# Mutating an antibody Fv against charged multivesicular body protein 3

Charged multivesicular body protein 3 (CHMP3) is a subunit of the membrane-remodeling ESCRT-III complex. The site considered here was mostly helical, with many acidic and basic side chains surrounding a few aliphatic ones.

Target sequence: MRVIDRQIRDIQREEEKVKRSIKDAAKKGQKDVCVILAKEMIQSKRAVSKLYASKAQMNSVLLSMKNQLAVLRVAGSLQKSTEVMKAMQNLVKVPEIQATMRELSKR

Starting Fv: VH: EVQLQQSGPELVKPGASVKMSCKASGYTFTNFYMHWVKQKPGQGLEWIGYIDPDDGDTKYNEKFKGKATLTSDKSSSTAYMELSSLASEDSAVYYCARELYRVGFNYWGQGTLVTVSA VL: NIMMTQSPSSLAVSAGEKVTMSCKSSQSLYDWLRDQNFLAWYQQKPGQSPKLLIYWASNRLSGVPDRFTGSGSGTDFTLTISSVQAEDLAVYYCHQLYSGHTFGGGTKLEIK

Here is the predicted structure of the unmutated complex.
């Protein structure tokens, strides 16, 4: 969770530089630079959106695990480790979560 | 019109230090990272590091940590690189280059020739 | 710590011929967040500073002739010059911007 938040902040900081650079390039009539920076801005917005979606998916997985643990504790010894592991395995197999976890682990 | 004007050639002795400059014009200096690249005669390009002129943050190629020091001066729109403890392998042309965010280095200085001679 | 390998190290062709040169990275340069390969190509003519030609593996910078085409993804990239001109005499470098910065060793193009 903190790794995703840091990536979002870093991208947004870079976005502010890009915004200023677009304005500066436009004032100086540098159309080609403006086009390239606009494309970069679109990629940056998509990256932030993907990271927010991944954060929401991870929060949903964490809530589901907490709910499964609460159910298992109320039900007593209904295979706490087995049912939790099965639930976690199923949730971790979601393709978007797997892709996010791979990219985050590269850091 | 974007220009990166580098300081003139340097002839230095082993063990000395040299500080070269890269003066930027035609754009807002603090909006772009400034990179430094080494090229030995007849050889390829080697990335040294960058500075963010906005806040002075730097990042170095591990090979050049302790060798190169990057600074900048917002008021003069000038980036600087200092090379320390010079040896013969430091003889090269050194370029400054402006990064266009994850696109590439779209403007380069003319290069500063450093020659280390006993 | 991404290594970049260019091949061939040099080649010579006649004007009008097609040239293909290779750049390979030790790790994928594809960023799933930005859906982009962060690979650039530069031309360095004798006595000159490098000049950016291609960005994001296949996009020509404005003013770069149509005969220059970048292609590839992941770890394997190619620069193609469809009909070489005399002024294309240069060393060509690839450059990864995915993680840190690394240049390839260059490909020297000579015109017979």
């Amino acid at each position: 969770m903190r790794v995703i938040d840091r990536q979002i902040r870093d991208i947004q900081r870079e976005e502010e530089k890009v915004k200023r650079s677009i304005k500066d390039a436009a004032k100086k009539g540098q159309k080609d630079v403006c086009v390239i920076l606009a494309k970069e801005m679109i990629q940056s917005k998509r990256a932030v959106s993907k990271l927010y979606a991944s954060k929401a998916q991870m929060n949903s997985v964490l809530l589901s695990m907490k709910n499964q643990l609460a159910v298992l504790r109320v039900a007593g010894s209904l295979q706490k480790s087995t049912e939790v592991m099965k639930a976690m395995q199923n949730l971790v197999k979601v393709p978007e979560i797997q892709a996010t976890m791979r990219e985050l682990s590269k850091r | 019109e974007v220009q990166l004007q580098q300081s003139g050639p340097e002839l230095v002795k082993p063990g000395a230090s040299v500080k070269m400059s890269c003066k930027a014009s035609g754009y807002t200096f603090t909006n772009f990272y400034m990179h430094w690249v080494k090229q030995k005669p007849g050889q390829g390009l080697e990335w040294i590091g960058y500075i963010d002129p906005d806040d002075g943050d730097t990042k170095y190629n591990e090979k050049f940590k302790g060798k190169a020091t990057l600074t900048s001066d917002k008021s003069s729109s000038t980036a600087y690189m200092e090379l320390s403890s010079l040896a013969s392998e430091d003889s090269a042309v050194y370029y400054c280059a402006r990064e266009l965010y994850r696109v590439g280095f779209n403007y380069w200085g003319q290069g500063t020739l450093v020659t280390v001679s006993a | 710590n991404i290594m970049m390998t260019q091949s061939p190290s040099s080649l010579a062709v006649s004007a009008g011929e097609k040239v293909t040169m290779s750049c390979k990275s030790s790790q994928s340069l594809y960023d799933w967040l930005r859906d982009q390969n962060f690979l650039a190509w530069y031309q360095q003519k004798p006595g000159q500073s490098p000049k950016l030609l291609i960005y994001w593996a296949s996009n020509r910078l404005s003013g770069v002739p149509d005969r220059f085409t970048g292609s590839g993804s992941g770890t394997d990239f190619t620069l193609t010059i469809s009909s070489v001109q005399a002024e294309d005499l240069a060393v060509y470098y690839c450059h990864q911007l995915y993680s840190g910065h690394t240049f390839g060793g260059g490909t020297k193009l000579e015109i017979k």

All structures and changes in binding were computed from modelled interfaces, and none was measured. Residues are numbered sequentially along each chain, not by an antibody numbering scheme. Antibody residues are labelled VH or VL, and unlabelled residues belong to the target. Each design was compared with the parent sequence, meaning the best one found up to that point. The starting Fv could not be placed reliably on the target.

## 1. VH Tyr101 to Glu and VL Arg34 to Trp

Predicted affinity fell when VH Tyr101 in CDR-H3 was changed to Glu and VL Arg34 in CDR-L1 to Trp. The pair replaced an aromatic ring with an acid in one loop and a positive charge with a ring in the other. Neither sequence had a reliable binding mode, so contacts could not explain the decline.

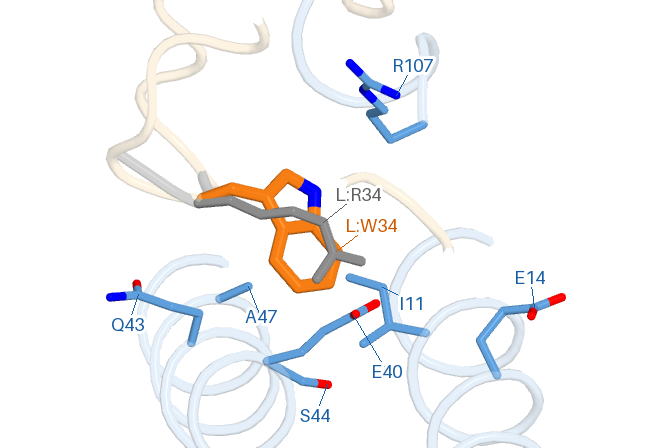
VL Arg34 to Trp near target Glu14, Glu40, Gln43 and Ala47, with the old side chain gray, the new one orange and target residues blue. Throughout, dashed lines are the polar contacts of just the one model drawn; the text follows the consensus of the predictions, so the two can differ.

## 2. VH Gly26 to Asn and VH Leu100 to Val

Mutating VH Gly26 to Asn in CDR-H1 and VH Leu100 to Val in CDR-H3 was computed to be unfavorable. Asn allows less backbone freedom than Gly, and Val has a shorter reach than Leu. With the complex still poorly defined, neither effect could be tied to the result.

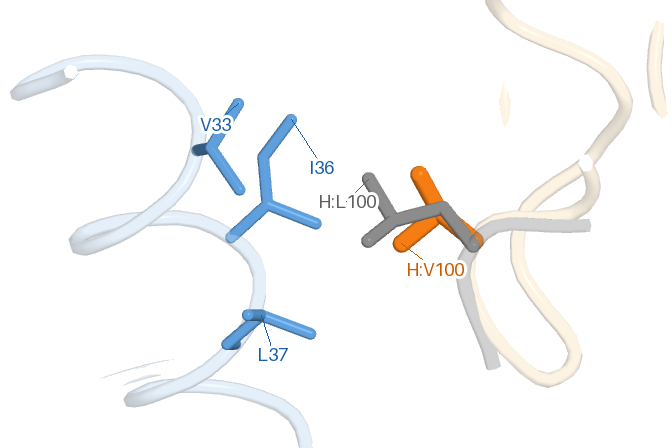
VH Leu100 to Val beside target Val33, Ile36 and Leu37.

## 3. VH Tyr27 to Lys, VL Leu61 to Tyr and VL Ser62 to Phe

This design combined VH Tyr27 to Lys with VL Leu61 to Tyr and VL Ser62 to Phe, and its predicted affinity fell. CDR-H1 traded a ring for a charge, while CDR-L2 gained adjacent aromatic residues. No dependable interface emerged to show which change mattered.

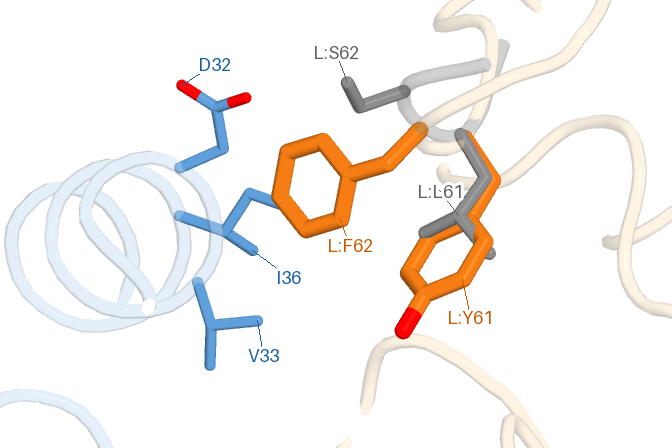
VL Leu61 to Tyr and VL Ser62 to Phe with target Asp32, Val33 and Ile36.

## 4. VH Asp54 to Trp and VL Leu33 to Glu

VH Asp54 to Trp, paired with VL Leu33 to Glu, lowered predicted affinity. CDR-H2 lost an acid to a bulky ring, and CDR-L1 lost a hydrophobic side chain to an acid. The orientation of the Fv remained uncertain, leaving the cause unresolved.

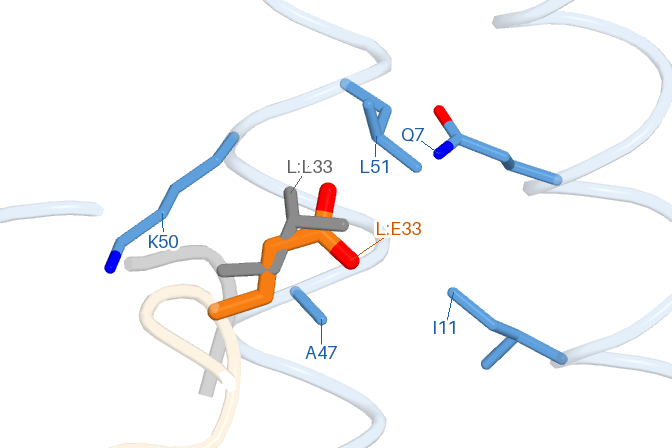
VL Leu33 to Glu near target Ala47, Lys50 and Leu51.

## 5. VH Gly26 to Asn, VH Val103 to Ile and VL Ser62 to Arg

The combination of VH Gly26 to Asn, VH Val103 to Ile and VL Ser62 to Arg was computed to be unfavorable. Each enlarged a loop residue, and none led to a credible docking position. VH Asn26 had also appeared in design 2, but was never tested alone. The starting Fv remained the parent sequence.

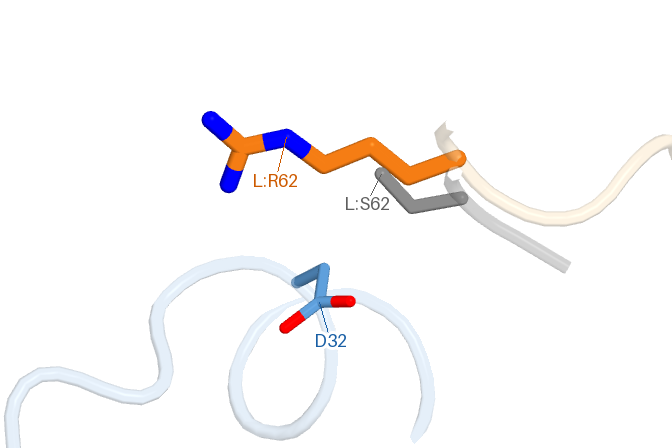
VL Ser62 to Arg next to target Asp32.

## 6. VH Asn31 to Leu

With the single mutation VH Asn31 to Leu in CDR-H1, predicted affinity rose. The Fv now adopted a defined position, in which the Leu packed against target Arg20, Ser21 and Asp24. Although these residues are polar, the carbon portions of their side chains offer a surface for nonpolar packing, which probably suited Leu better than the amide of Asn. This design became the parent sequence.

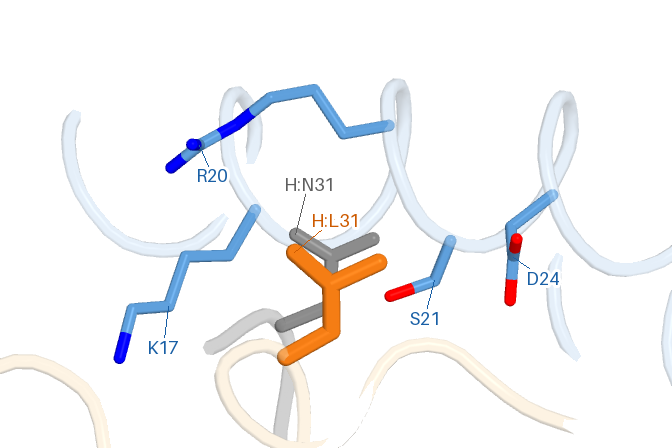
VH Asn31 to Leu with target Lys17, Arg20, Ser21 and Asp24.

## 7. VH Asp52 to His

Changing VH Asp52 to His in CDR-H2 reduced predicted affinity. The Asp had formed a salt bridge with target Lys17, whereas the His variant could no longer be placed with confidence. His cannot supply a negative charge, so this ion pair probably helped to anchor the Fv. The Asp was kept.

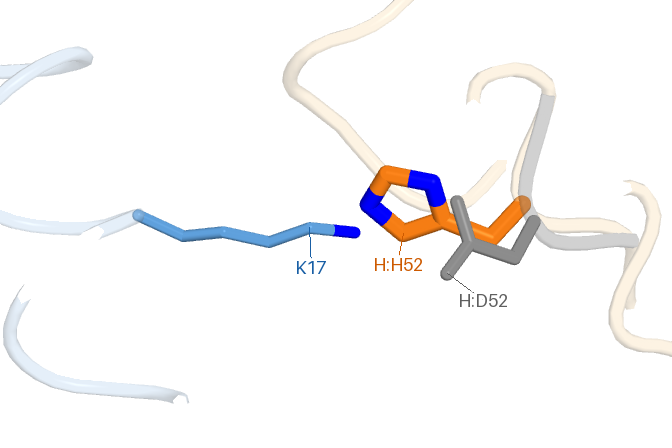
VH Asp52 to His beside target Lys17, with the variant overlaid on the earlier design's pose.

## 8. VH Leu31 to Asn, VL Arg34 to Tyr and VL Leu61 to Ala

Reverting VH Leu31 to Asn, together with VL Arg34 to Tyr and VL Leu61 to Ala, caused a large fall in predicted affinity. The defined binding mode disappeared. In the parent sequence, VL Arg34 had only grazed Ile11, Glu14, Gln43 and Ala47, and VL Leu61 had only grazed Ile36. Design 6 suggested that losing VH Leu31 from Arg20, Ser21 and Asp24 was a major cause, although the VL mutations may have contributed.

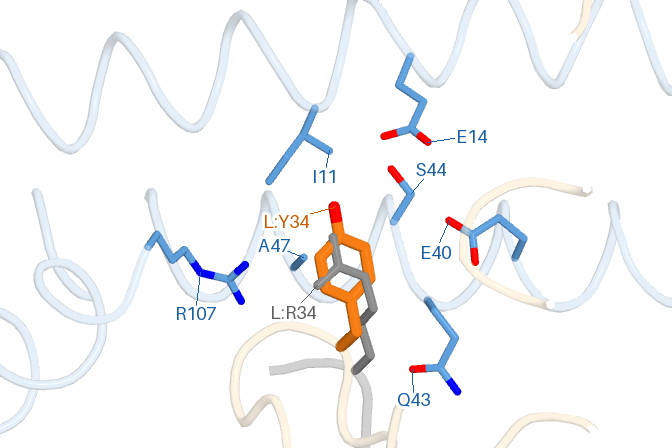
VL Arg34 to Tyr among target Ile11, Glu14, Glu40, Gln43 and Ala47.

## 9. VH Asp54 to Glu

VH Asp54 to Glu left predicted affinity essentially unchanged. The Asp had packed against target Lys17, and the longer Glu formed salt bridges with Lys17 and Arg20. Exposed ion pairs often recover little more than the cost of displacing water and ordering flexible side chains, which may explain the lack of benefit. The mutation was not retained.

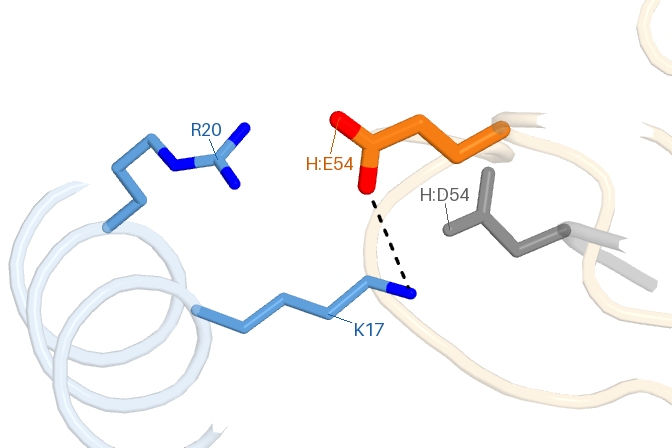
VH Asp54 to Glu facing target Lys17 and Arg20.

## 10. VH Phe32 to Tyr, VH Arg102 to His and VL Asp31 to Ser

Predicted affinity rose for the design carrying VH Phe32 to Tyr, VH Arg102 to His and VL Asp31 to Ser. VH Tyr32 packed on Ser21 as the Phe had. VH Arg102 had formed salt bridges with Glu14 and Glu40, whereas His packed against both and hydrogen-bonded to Glu14. VL Asp31 had lacked a stable contact, but Ser hydrogen-bonded to Glu103.

Nearby, VL Trp32 gained packing on Glu96 and Ala99 and a backbone hydrogen bond to Glu103, while VL Leu33 lost its backbone hydrogen bond to Lys50. Removing an acid may have let CDR-L1 settle against this acidic stretch, though no mutation was isolated. All three were carried forward.

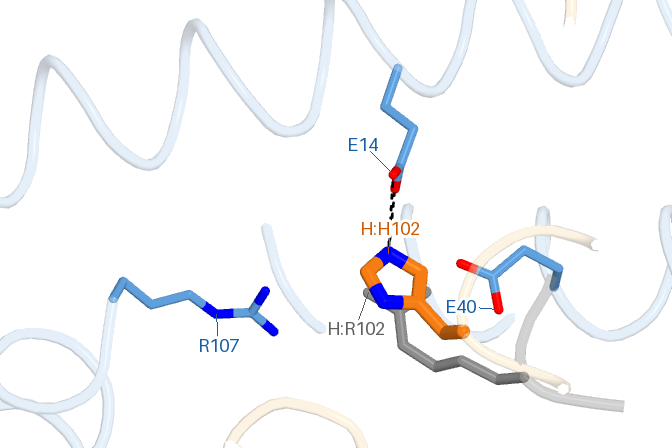
VH Arg102 to His with target Glu14, Glu40 and Arg107.

## 11. VL Leu61 to Met and VL Ser99 to Gln

Together, VL Leu61 to Met and VL Ser99 to Gln were computed to be about neutral. Met packed on Ile36 more fully than Leu, and VL Tyr55 gained a hydrogen bond to Lys39. In CDR-L3, however, Gln only brushed Lys106, whose backbone had hydrogen-bonded to the Ser. These effects may have offset each other, and the parent sequence stood.

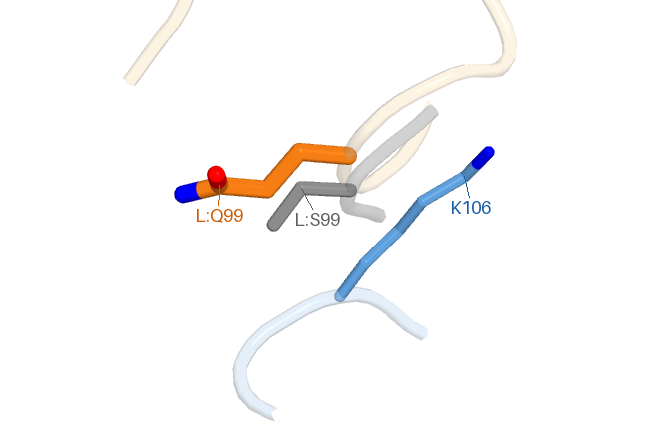
VL Ser99 to Gln beside target Lys106.

## 12. VL Trp56 to Tyr and VL Ser99 to Asn

VL Trp56 to Tyr with VL Ser99 to Asn was computed to be favorable. In CDR-L2, the Trp had packed on Lys39, while Tyr packed on Glu40 and hydrogen-bonded to it. Asn exchanged the Ser's hydrogen bond to the Lys106 backbone for packing on that residue and a hydrogen bond to the Arg107 backbone, which VH Lys59 also reached.

The added polar contacts may have outweighed the loss of packing by VH His102 on Glu40 and VH Val103 on Ile36. Both mutations entered the parent sequence, their separate effects unknown.

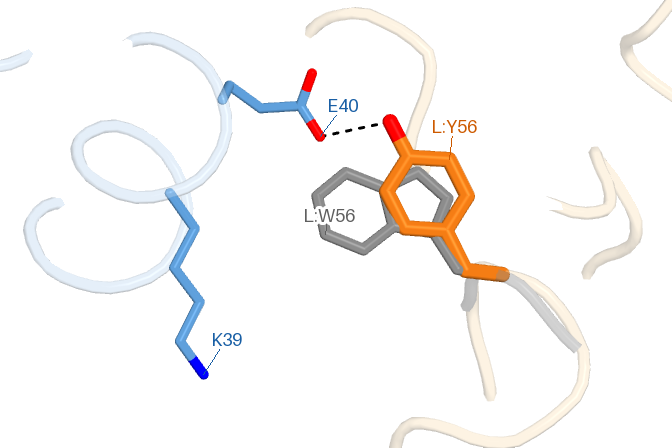
VL Trp56 to Tyr with target Lys39 and Glu40.

## 13. VH Lys59 to Asn and VH Val103 to Ala

Shortening VH Lys59 to Asn and VH Val103 to Ala made predicted affinity fall. The Lys had hydrogen-bonded to the Arg107 backbone, and the Val had lightly contacted Ile36 and Glu40. Neither replacement held a stable contact, probably for lack of reach. New packing of VL Gln36 on Gln43 evidently did not compensate, and the design was set aside.

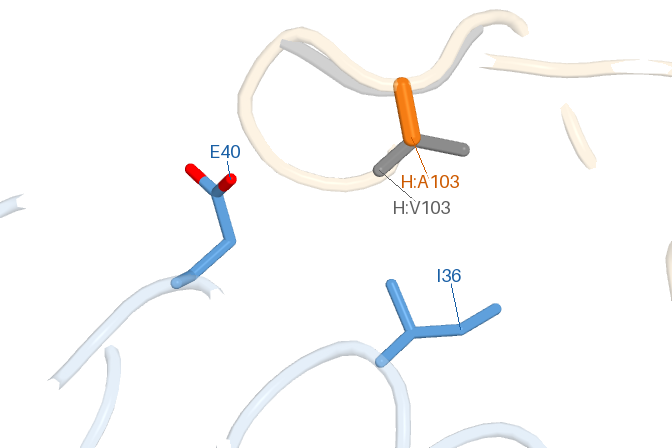
VH Val103 to Ala near target Ile36 and Glu40.

## 14. VH Asp54 to Glu

In the updated parent sequence, VH Asp54 to Glu had no appreciable effect on predicted affinity. The Asp now both packed on Lys17 and formed a salt bridge with it. Glu preserved these contacts and added a salt bridge with Arg20. As in design 9, either acid appeared adequate, and Asp was retained.

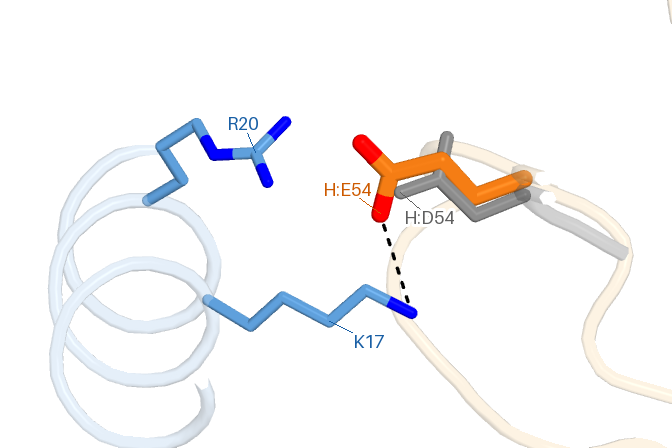
VH Asp54 to Glu alongside target Lys17 and Arg20.

## 15. VL Tyr30 to Asp and VL Tyr55 to Met

When VL Tyr30 was mutated to Asp and the framework residue VL Tyr55 to Met, predicted affinity fell sharply. The backbone of VL Tyr30 had hydrogen-bonded to target Arg102, but Asp made no lasting contact. Met still packed on Ile36, as VL Tyr55 had.

VL Asp35 gained a salt bridge with Lys50, while VH Tyr101 lost its packing on Ser21 and its hydrogen bond to the Lys17 backbone. Losses in both chains suggested that the Fv had shifted, perhaps because one or both rings had supported the loops. Neither mutation was kept.

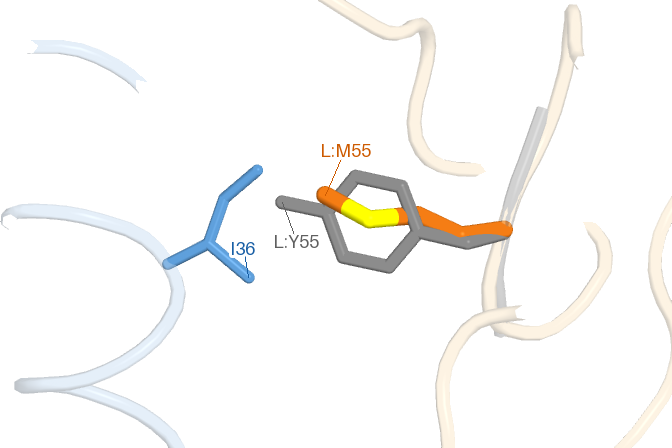
VL Tyr55 to Met against target Ile36.

## 16. VH Glu99 to Gln and VL Tyr56 to Trp

Combining VH Glu99 to Gln with the reversion of VL Tyr56 to Trp raised predicted affinity. Neither Glu nor Gln at VH position 99 contacted the target steadily. The Trp gave up the Tyr's hydrogen bond to Glu40 but packed across Lys39, Glu40 and Gln43. VH Tyr101 gained packing on Glu40, VH His102 gained a backbone hydrogen bond to it, and VH Tyr32 hydrogen-bonded to Ser21. VH His102 let go of Glu14, and VH Lys59 of Arg107.

Neutralizing an acid in CDR-H3 may have eased its approach to Glu40. Because opposite exchanges at VL position 56 each accompanied a predicted gain, neither ring could be judged superior. This design became the parent sequence.

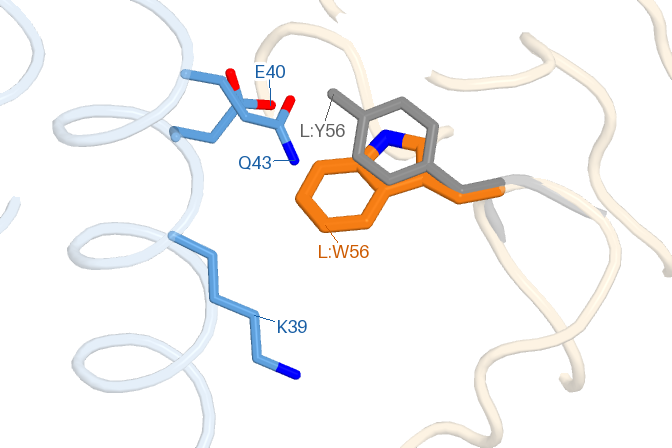
VL Tyr56 to Trp with target Lys39, Glu40 and Gln43.

## 17. VH Thr28 to His and VL Leu61 to Phe

Predicted affinity held about level with VH Thr28 to His and VL Leu61 to Phe. His kept the backbone hydrogen bond to Asp24 but replaced the Thr's side-chain hydrogen bond with packing. Phe packed on Ile36, which Leu had only skimmed. As in design 11, fuller contact there came without a net gain, and the parent sequence was kept.

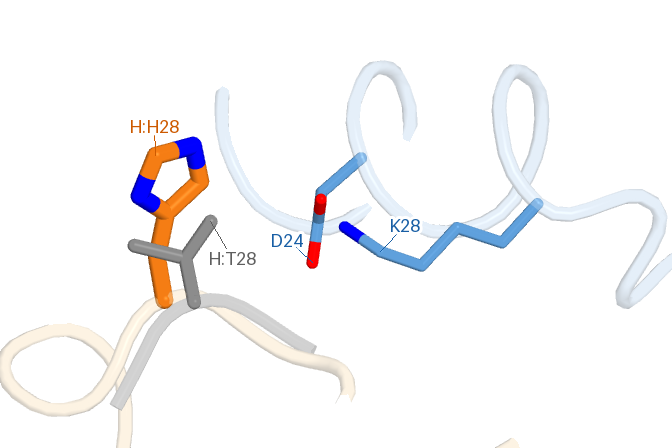
VH Thr28 to His near target Asp24 and Lys28.

## The best design

Design 16 was the best overall, with a predicted affinity far above that of the starting Fv and an interface modelled with moderate confidence. It differed from the start by VH Leu31, Tyr32, Gln99 and His102, and by VL Ser31 and Asn99.

Final Fv: VH: EVQLQQSGPELVKPGASVKMSCKASGYTFTLYYMHWVKQKPGQGLEWIGYIDPDDGDTKYNEKFKGKATLTSDKSSSTAYMELSSLASEDSAVYYCARQLYHVGFNYWGQGTLVTVSA VL: NIMMTQSPSSLAVSAGEKVTMSCKSSQSLYSWLRDQNFLAWYQQKPGQSPKLLIYWASNRLSGVPDRFTGSGSGTDFTLTISSVQAEDLAVYYCHQLYNGHTFGGGTKLEIK

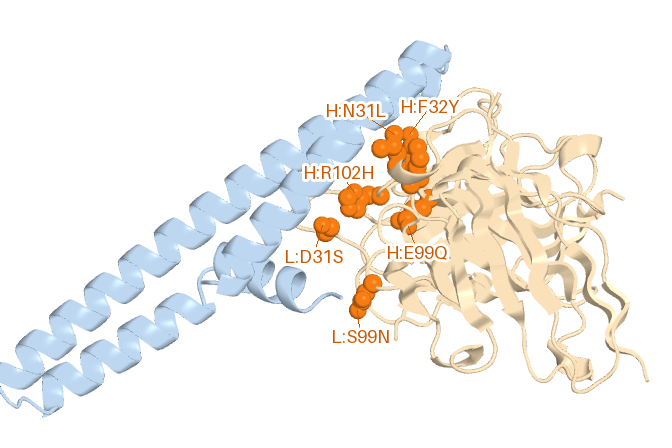
The whole final complex, with the target pale blue, the Fv pale orange and side chains that differ from the start as orange spheres.

## What the predictions favor against CHMP3

The clearest preferences, each supported by a single mutation, were for Leu at VH position 31, against target Arg20, Ser21 and Asp24, and for an acid at VH position 52, opposite Lys17. Either Asp or Glu served at VH position 54.

The rest of the modelled interface favored nonpolar and aromatic surfaces edged with hydrogen bonds. VH Tyr101 lay across Glu14, Lys17, Val18, Ser21, Leu37 and Glu40, beside VH Tyr32 on Ser21. VH Leu100 and VL Tyr55 covered Ile36, while VH His102, VL Arg34 and VL Trp56 converged on Glu40. VL Trp32 and Leu33 packed against the patch spanning Ala47 to Leu51 and Glu96 to Glu103, and VL Tyr98 engaged Arg102 and Lys106. Neutral polar residues at VL position 31 and VH position 99 appeared to suit the acidic surroundings, although both were introduced with other mutations.

The predictions argued against removing VH Leu31 or VH Asp52, shortening VH Lys59 and Val103 together, or replacing VL Tyr30 and Tyr55 together. They showed no clear reward for an extra salt bridge to Arg20 or for designs with more bulk at VL position 61.